Student: How does an antibody grip a surface crowded with carboxylates, which are costly to take out of water, with hydrophobic side chains scattered among them? That is the problem at this site on acyl carrier protein from Pedobacter.

The target sequence: MPELNNTEIIELLRAKIADHVKIEIDQVDPARNLDEIGLSSLQAVIISGELEDVLEVEIDPMIMFENKTINEVAEKIMQLTNG

The starting antibody Fv: VH: QVQLQESGPGLVAPSQSLSITCTVSGFSLTFDSDNWVRQPPGKGLEWLGMISYIGSTYYNSALKSRLSISKDNSKSQVFLKMNSLHTDDTARYYCARVFSSTKLYWGQGTTVTVSS VL: DIVLTQSPASLSASVGETVTITCRASGNIGHNLAWYQQKQGKSPQLLVYYADILADGVPSRFSGSGSGTQYSLKINSLQPDDFGSYYCQHGKRTKTFGGGTKLEIK

This is the structural model for those sequences.
């Protein structure tokens, strides 16, 4: 099974968020509240689909709404990929 | 700026194999996937397959038995191989690198003619 | 496997007219539909993603709409630069294109 470690998942999330919000990746703090970064609900849904493509697992879009930070989202994704 | 360039044989005989190389240069993004798409003369786009960031391959189900996609990250190259060519495989072949729903980059394509 | 059926296969229109191109999916695709424009001799370029979001730099006279199995691309006030071929596309890791629509100047 393809796997990314926790650090790689955090970097993936930072890259996707930076792309959609149109900011530099070094401005995407994984400990900061996603609402404060400027991520919209629609962007979160789209990003969840893009994560499914990279990680090759099914991801519930609610993961982006139910968690406050990139660190928390990454932790949930790790649970999905570790089984 | 990301640039893709396809390099292929131009002319190939029926029943032979096709090999095309896509060379990616310029400004690089991470977590990319690479796709192959072809277009016969005067016809529409047909997706052939892709290789994901982590190396998994996915193929057009109608062509899967004849296709192989691979990559060499150290050379920034993606490869398409197609076996058992027919004249119907005459087309312009494109590679495309996909970062996200909104960021994708196409090569200019290379024409392959399958003829005796 | 999802099949995308585009209509019409071709149409002729004048500058300034409004046209609509449709794409029907063989099953529910949940907004996972993109539209591409291909000008003659050029590579395809993204116009719309997620059914109705314009790609960067695409003029607002383009709009996408639809849900479920029925999707449309509308081009208001056609410009000379808009003539070419249009394709819908669906998929995640495995992808498919519609058959295309040629938009020609009348």
């Amino acid at each position: 099974m393809p796997e990314l470690n926790n650090t790689e998942i955090i970097e993936l999330l930072r890259a996707k968020i930076a792309d959609h919000v149109k900011i530099e990746i070094d401005q995407v703090d994984p400990a900061r509240n996603l609402d404060e970064i400027g991520l919209s609900s629609l962007q979160a849904v789209i990003i969840s689909g893009e994560l499914e493509d990279v990680l090759e697992v099914e991801i519930d879009p609610m993961i982006m709404f139910e968690n406050k930070t990139i660190n928390e989202v990454a932790e949930k994704i790790m649970q999905l990929t570790n089984g | 700026q990301v640039q893709l360039q396809e390099s292929g044989p131009g002319l190939v005989a029926p029943s032979q194999s096709l090999s095309i190389t896509c060379t990616v240069s310029g400004f690089s993004l991470t977590f990319d996937s690479d796709n192959w798409v072809r277009q016969p003369p005067g016809k529409g786009l047909e997706w052939l397959g892709m290789i994901s960031y982590i190396g998994s391959t996915y193929y057009n189900s109608a062509l899967k038995s004849r296709l192989s996609i691979s990559k060499d990250n150290s050379k920034s190259q993606v490869f398409l191989k197609m076996n058992s060519l027919h004249t119907d495989d005459t087309a312009r072949y494109y590679c495309a690198r996909v970062f996200s729903s909104t960021k994708l980059y196409w090569g200019q394509g290379t024409t392959v003619t399958v003829s005796s | 496997d999802i099949v995308l059926t585009q209509s019409p296969a071709s149409l002729s229109a004048s500058v300034g007219e409004t046209v609509t191109i449709t794409c029907r999916a063989s099953g529910n695709i949940g907004h996972n539909l993109a539209w591409y424009q291909q000008k003659q001799g050029k590579s395809p370029q993204l116009l719309v993603y997620y059914a109705d979001i314009l790609a960067d730099g695409v003029p607002s006279r383009f709009s996408g709409s639809g849900s479920g199995t029925q999707y449309s691309l509308k081009i208001n006030s056609l410009q000379p630069d808009d003539f070419g071929s249009y394709y819908c596309q669906h998929g995640k890791r495995t992808k498919t294109f519609g058959g295309g629509t040629k938009l020609e100047i009348k």

Tutor: Every structure and binding effect we discuss is a prediction; none is measured. Numbering runs sequentially along each chain. Antibody residues are marked heavy or light, and unmarked residues belong to the target.

Student: The first design has S to L at heavy position 56 and D to P at light position 56. What happens?

Tutor: Heavy S56 hydrogen-bonds to E56, and light D56 forms a salt bridge with K22. Computed binding goes down sharply, and no reliable pose emerges. Neither new side chain can make those polar contacts, though either mutation could be responsible.

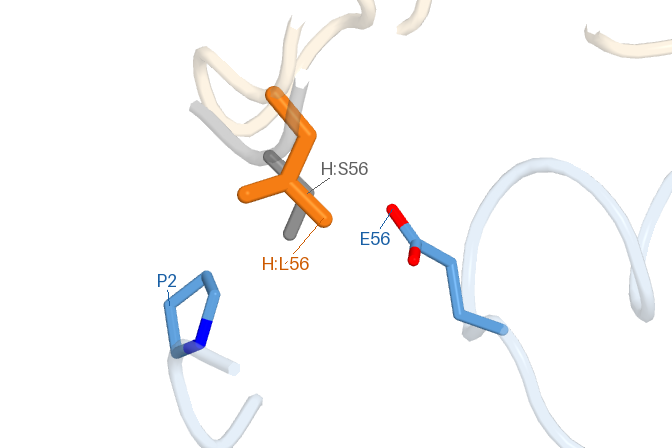
S to L at heavy position 56, with the old side chain gray, the new one orange, and target P2 and E56 blue. Each close-up shows one of several predicted models, with close polar atoms joined by dashes; the text counts only contacts that most of the models share.

Student: What about I to V at heavy position 54 with S to E at heavy position 56?

Tutor: Heavy I54 rests against P2 and E56, beside the serine's hydrogen bond. Computed binding goes far down from the start. The pose is too uncertain to read, but a glutamate near E56 plausibly repels it.

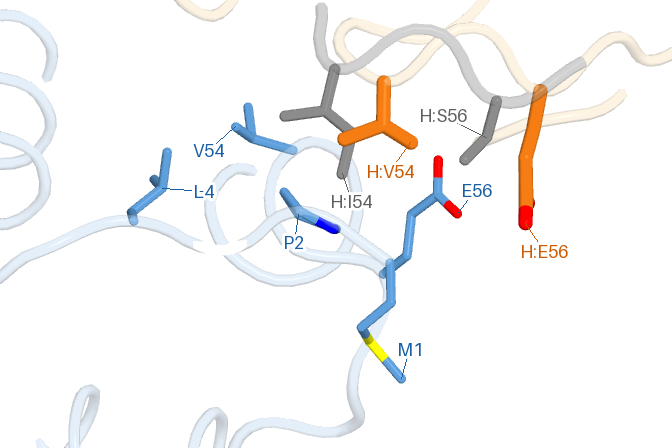
I to V at heavy position 54 and S to E at heavy position 56, with target P2, L4 and E56.

Student: And F to Y at heavy position 31 with Y to N at heavy position 58?

Tutor: Heavy F31 touches E11, L12, A15 and V54, while heavy Y58 lies against E56 and hydrogen-bonds to it. Computed binding goes down. The new tyrosine reaches L4 and the E8 backbone but leaves A15 and V54, and the asparagine finds no steady partner. Light chain salt bridges to E52 and D53 also disappear, so several losses may contribute.

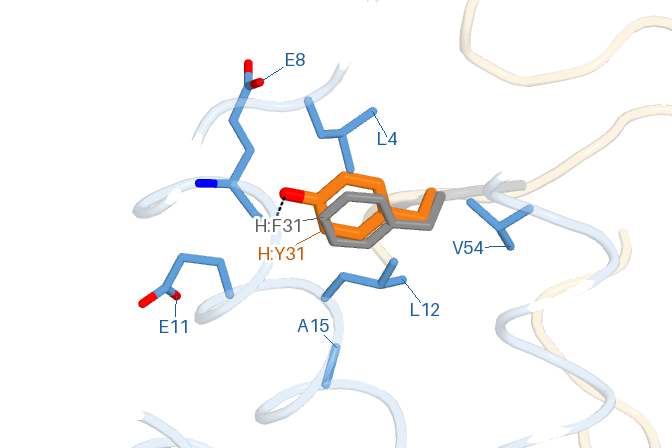
F to Y at heavy position 31, with target E8, E11, L12, A15 and V54.

Student: Suppose we take S to G at heavy position 56 and Y to M at heavy position 58?

Tutor: Both original residues hydrogen-bond to E56. With this pair, computed binding goes down. Glycine still bonds to E56 through its backbone, but methionine makes no lasting contact, and the same light chain bridges vanish. Losing the tyrosine is a likely cost.

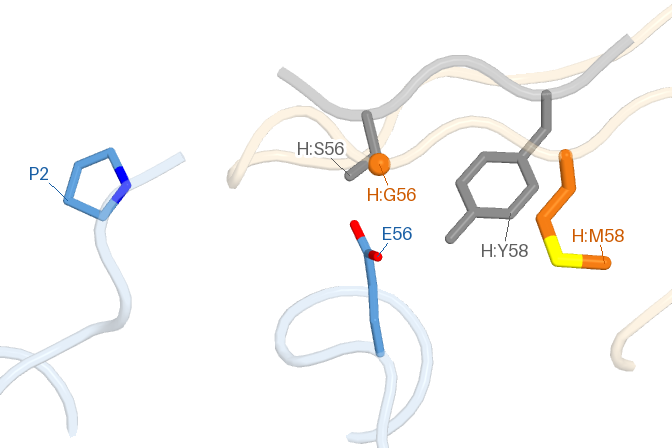
S to G at heavy position 56 and Y to M at heavy position 58, with target P2 and E56.

Student: How about T to K at heavy position 30 and K to R at light position 92?

Tutor: Heavy T30 has no steady contact, and light K92 pairs with E52. Computed binding goes up, making this the running best. Heavy K30 forms a salt bridge with E11. Light R92 bridges to D53 instead of E52, lies along G49 and E50, and hydrogen-bonds to the G49 backbone. Both seem suited to these acidic helices, but their contributions cannot be separated.

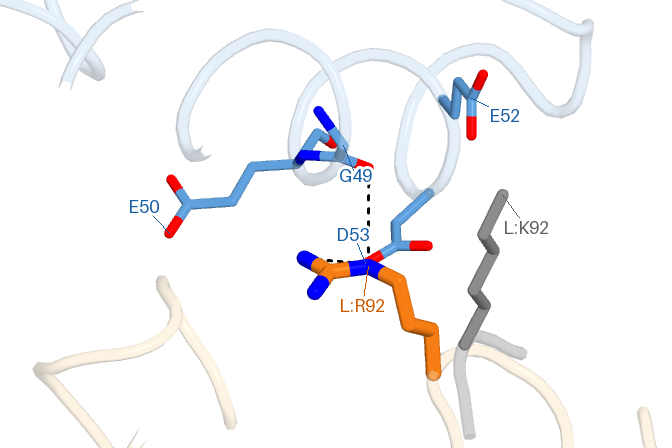
K to R at light position 92, with target G49, E50, E52 and D53.

Student: On that background, what do I to L at heavy position 54 and T to S at heavy position 102 do?

Tutor: Here heavy I54 touches M1 and E56, and heavy T102 hydrogen-bonds to D19. Computed binding goes up, and both mutations carry forward. Leucine settles against L4 and L55, while serine only grazes D19. The leucine's hydrophobic company may outweigh some packing lost at D19 and E56, though neither mutation is tested alone.

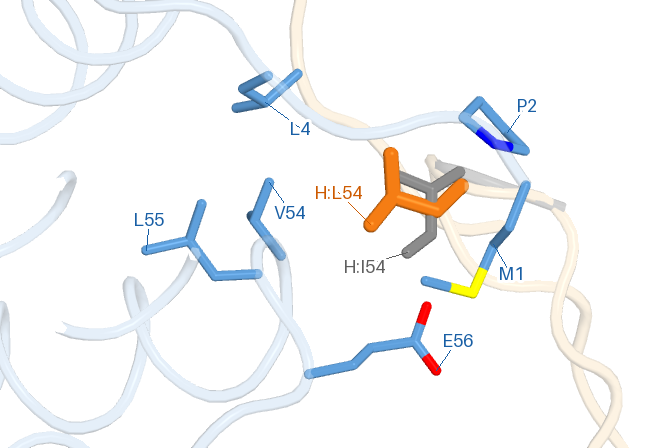
I to L at heavy position 54, with target M1, L4, L55 and E56.

Student: What follows from L to G at heavy position 54 with R to Y at light position 93?

Tutor: The leucine contacts L4 and L55, and light R93 forms a salt bridge with D53. Computed binding goes down steeply against the running best, with no trustworthy pose. Removing hydrophobic packing and a charge pair together is probably too costly.

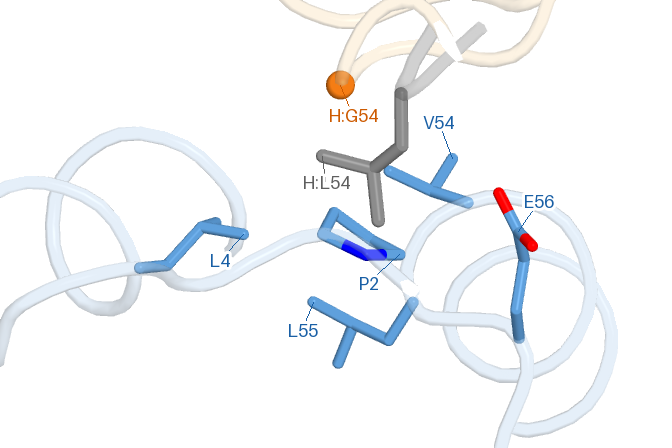
L to G at heavy position 54, with target L4, V54 and L55.

Student: And R to L at light position 93, alone?

Tutor: That replaces the arginine paired with D53. Computed binding goes down. Leucine still touches D53 but cannot offer a charge, suggesting that the salt bridge matters. Heavy Y53 also loses contact with V54.

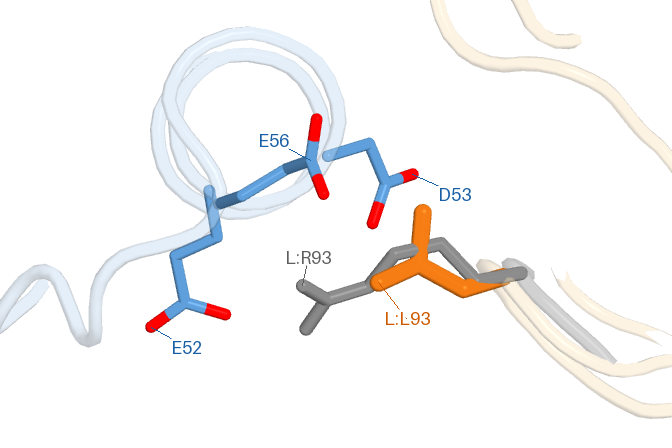
R to L at light position 93, with target E52, D53 and E56.

Student: What does S to G at heavy position 100 do?

Tutor: Heavy S100 hydrogen-bonds to D19. With glycine, computed binding goes down. It merely brushes K16 and E50, heavy F99 loses its backbone hydrogen bond to K16, and heavy Y53 leaves V54. A more flexible loop may hold its neighbours less well.

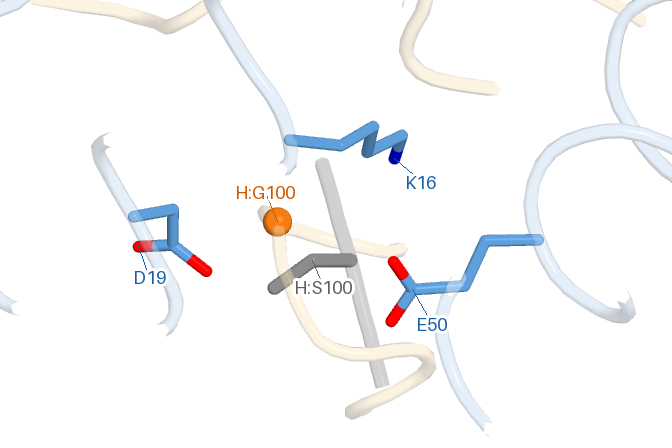
S to G at heavy position 100, with target K16, D19 and E50.

Student: How does L to H at heavy position 54 fare?

Tutor: Heavy L54 sits against L4 and L55. Computed binding goes down a long way. There is no dependable pose to inspect, but a polar ring is presumably a poor partner for those leucines.

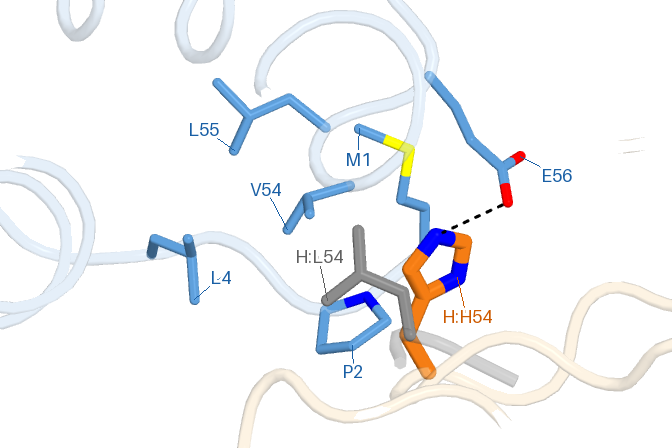
L to H at heavy position 54, with target L4, L55 and E56.

Student: And I to L at light position 53?

Tutor: Light I53 leans on L42. Computed binding goes down sharply. Leucine touches L42 too, and although heavy Y53 loses V54, the contacts do not explain so large a drop.

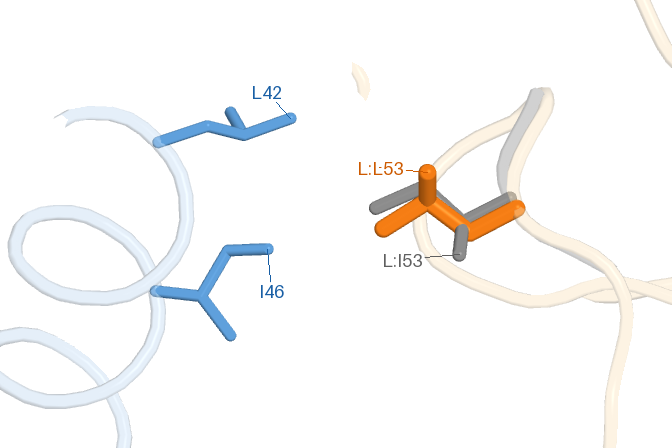
I to L at light position 53, with target L42 and I46.

Student: What about Y to D at heavy position 53 with R to K at light position 93?

Tutor: The tyrosine covers V54, and the arginine bridges to D53. Computed binding goes far down. Aspartate has no stable contact, and lysine touches D53 without a salt bridge. Heavy S52 also loses its hydrogen bond to E56, and heavy L54 loses L55. Added negative charge and the broken bridge could both hurt.

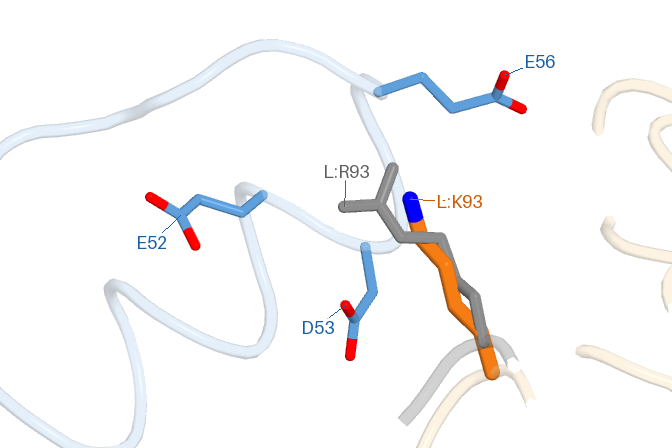
R to K at light position 93, with target E52, D53 and E56.

Student: Suppose the design has Y to S at light position 50 and D to A at light position 56?

Tutor: Light Y50 lies across L42 and I46, and light D56 pairs with K22. Computed binding goes down heavily. Serine scarcely reaches I46, and alanine holds nothing. The likely cost is lost hydrophobic cover, the lost salt bridge, or both.

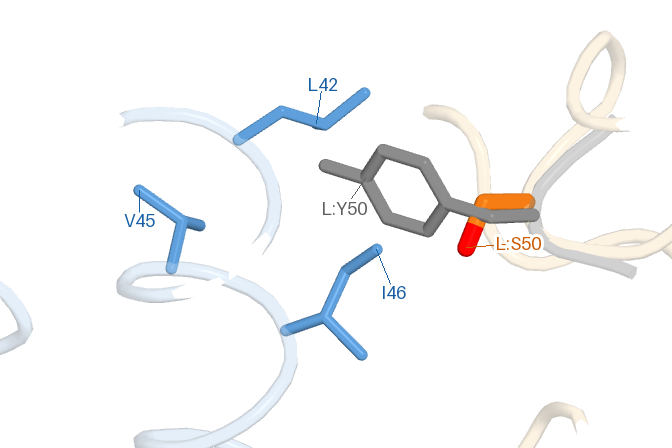
Y to S at light position 50, with target L42, V45 and I46.

Student: And F to L at heavy position 31 with Y to V at heavy position 53?

Tutor: Heavy F31 now spans L4, E11, L12, A15 and V54, and heavy Y53 touches V54. Computed binding goes down by a wide margin. Valine keeps V54, but leucine keeps only L12, and heavy K30 loses its bridge to E11. The smaller side chains apparently underfill this patch.

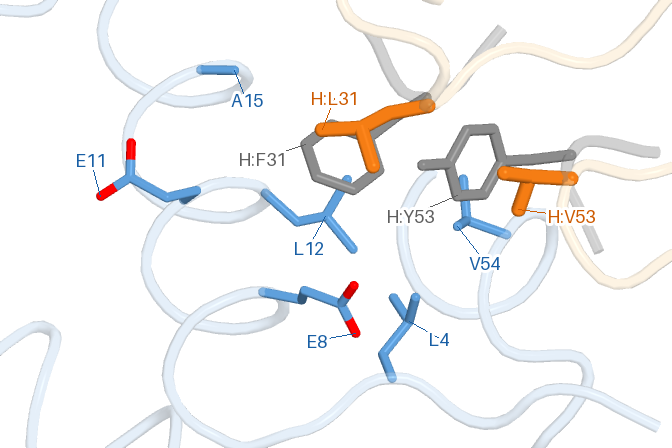
F to L at heavy position 31 and Y to V at heavy position 53, with target L4, E11, L12, A15 and V54.

Student: What comes of S to K at heavy position 100 and R to H at light position 92?

Tutor: The serine bonds to D19, while the arginine touches G49 and bridges to D53. Computed binding goes down steeply. Lysine meets D19 without a salt bridge, histidine hydrogen-bonds to D53 but leaves G49, and heavy F99 loses its bond to K16. Positive charge seems to need suitable geometry to help.

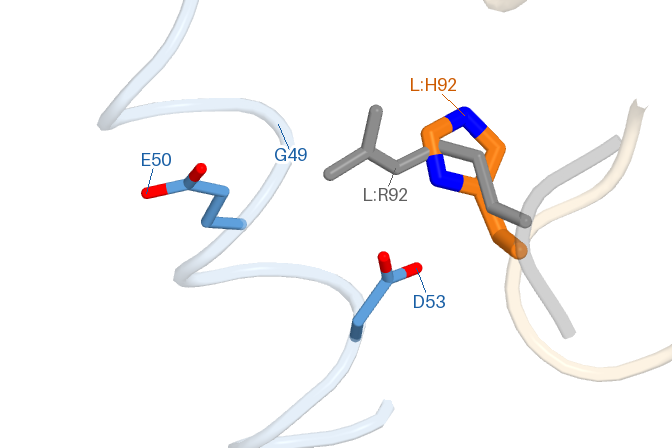
R to H at light position 92, with target G49, E50 and D53.

Student: How about F to Q at heavy position 99 with S to Y at heavy position 100?

Tutor: Heavy F99 bonds to K16 through its backbone, and heavy S100 bonds to D19. Here computed binding goes far down. Tyrosine takes over the K16 bond and touches A15 and D19, but glutamine has no steady partner, and heavy S101 loses its backbone bond to E50. The loop may have shifted unfavorably.

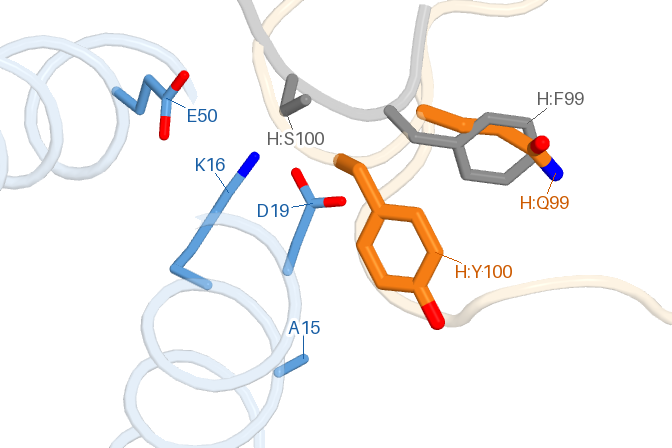
F to Q at heavy position 99 and S to Y at heavy position 100, with target A15, K16, D19 and E50.

Student: And F to W at heavy position 99?

Tutor: The phenylalanine's steady contact is that backbone bond to K16. Computed binding goes up, giving a new running best. Tryptophan keeps the bond and spreads over A15, K16 and D19, while heavy Y53 gains L4 and light Y50 gains V45. The broader packing probably outweighs heavy S100 losing its D19 bond and heavy K103 sitting near the like-charged K22.

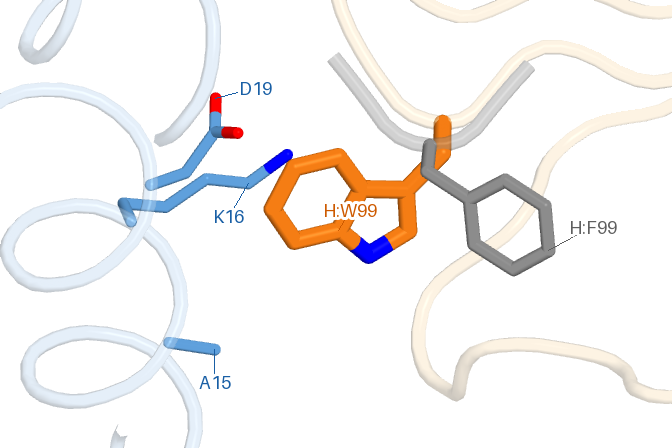
F to W at heavy position 99, with target A15, K16 and D19.

Student: Which design is best overall?

Tutor: That one, with computed binding far above the start and a confidently predicted interface. Its heavy chain carries T to K at position 30, I to L at position 54, F to W at position 99 and T to S at position 102. Its light chain carries K to R at position 92.

Its sequence: VH: QVQLQESGPGLVAPSQSLSITCTVSGFSLKFDSDNWVRQPPGKGLEWLGMISYLGSTYYNSALKSRLSISKDNSKSQVFLKMNSLHTDDTARYYCARVWSSSKLYWGQGTTVTVSS VL: DIVLTQSPASLSASVGETVTITCRASGNIGHNLAWYQQKQGKSPQLLVYYADILADGVPSRFSGSGSGTQYSLKINSLQPDDFGSYYCQHGRRTKTFGGGTKLEIK

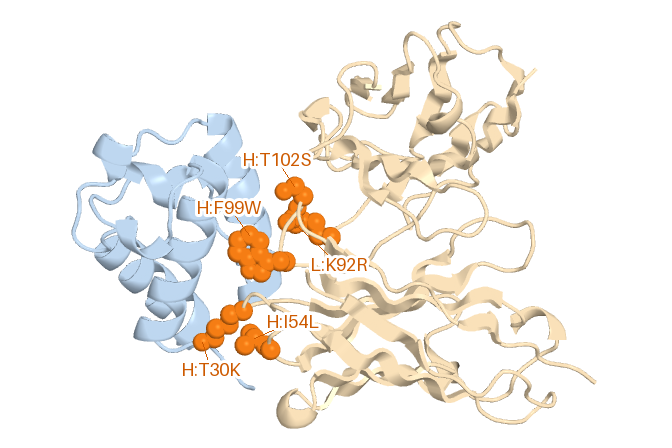
The final complex, with the target pale blue, the binder pale orange and side chains that differ from the start as orange spheres.

Student: So what does this target want from a binder?

Tutor: The predictions favor well-fitted hydrophobic groups surrounded by partners for the charges. That means tryptophan at heavy 99 against A15, K16 and D19, leucine at heavy 54 against L4 and L55, and aromatic heavy F31 and heavy Y53 around V54. Light Y50 and light I53 cover the L42 patch.

Around these, they favor arginines at light 92 and 93 for D53, lysine at heavy 30 for E11, aspartate at light 56 for K22, and hydroxyls at heavy 52, 56 and 58 for E56. Many of these preferences rest on paired mutations, and heavy 52 on contacts alone.

They argue against acids at heavy 53 or 56, glycine or histidine at heavy 54, shrinking the aromatic contacts, and replacing heavy S100. Even a mild-looking swap, such as leucine at light 53, can carry a large predicted cost.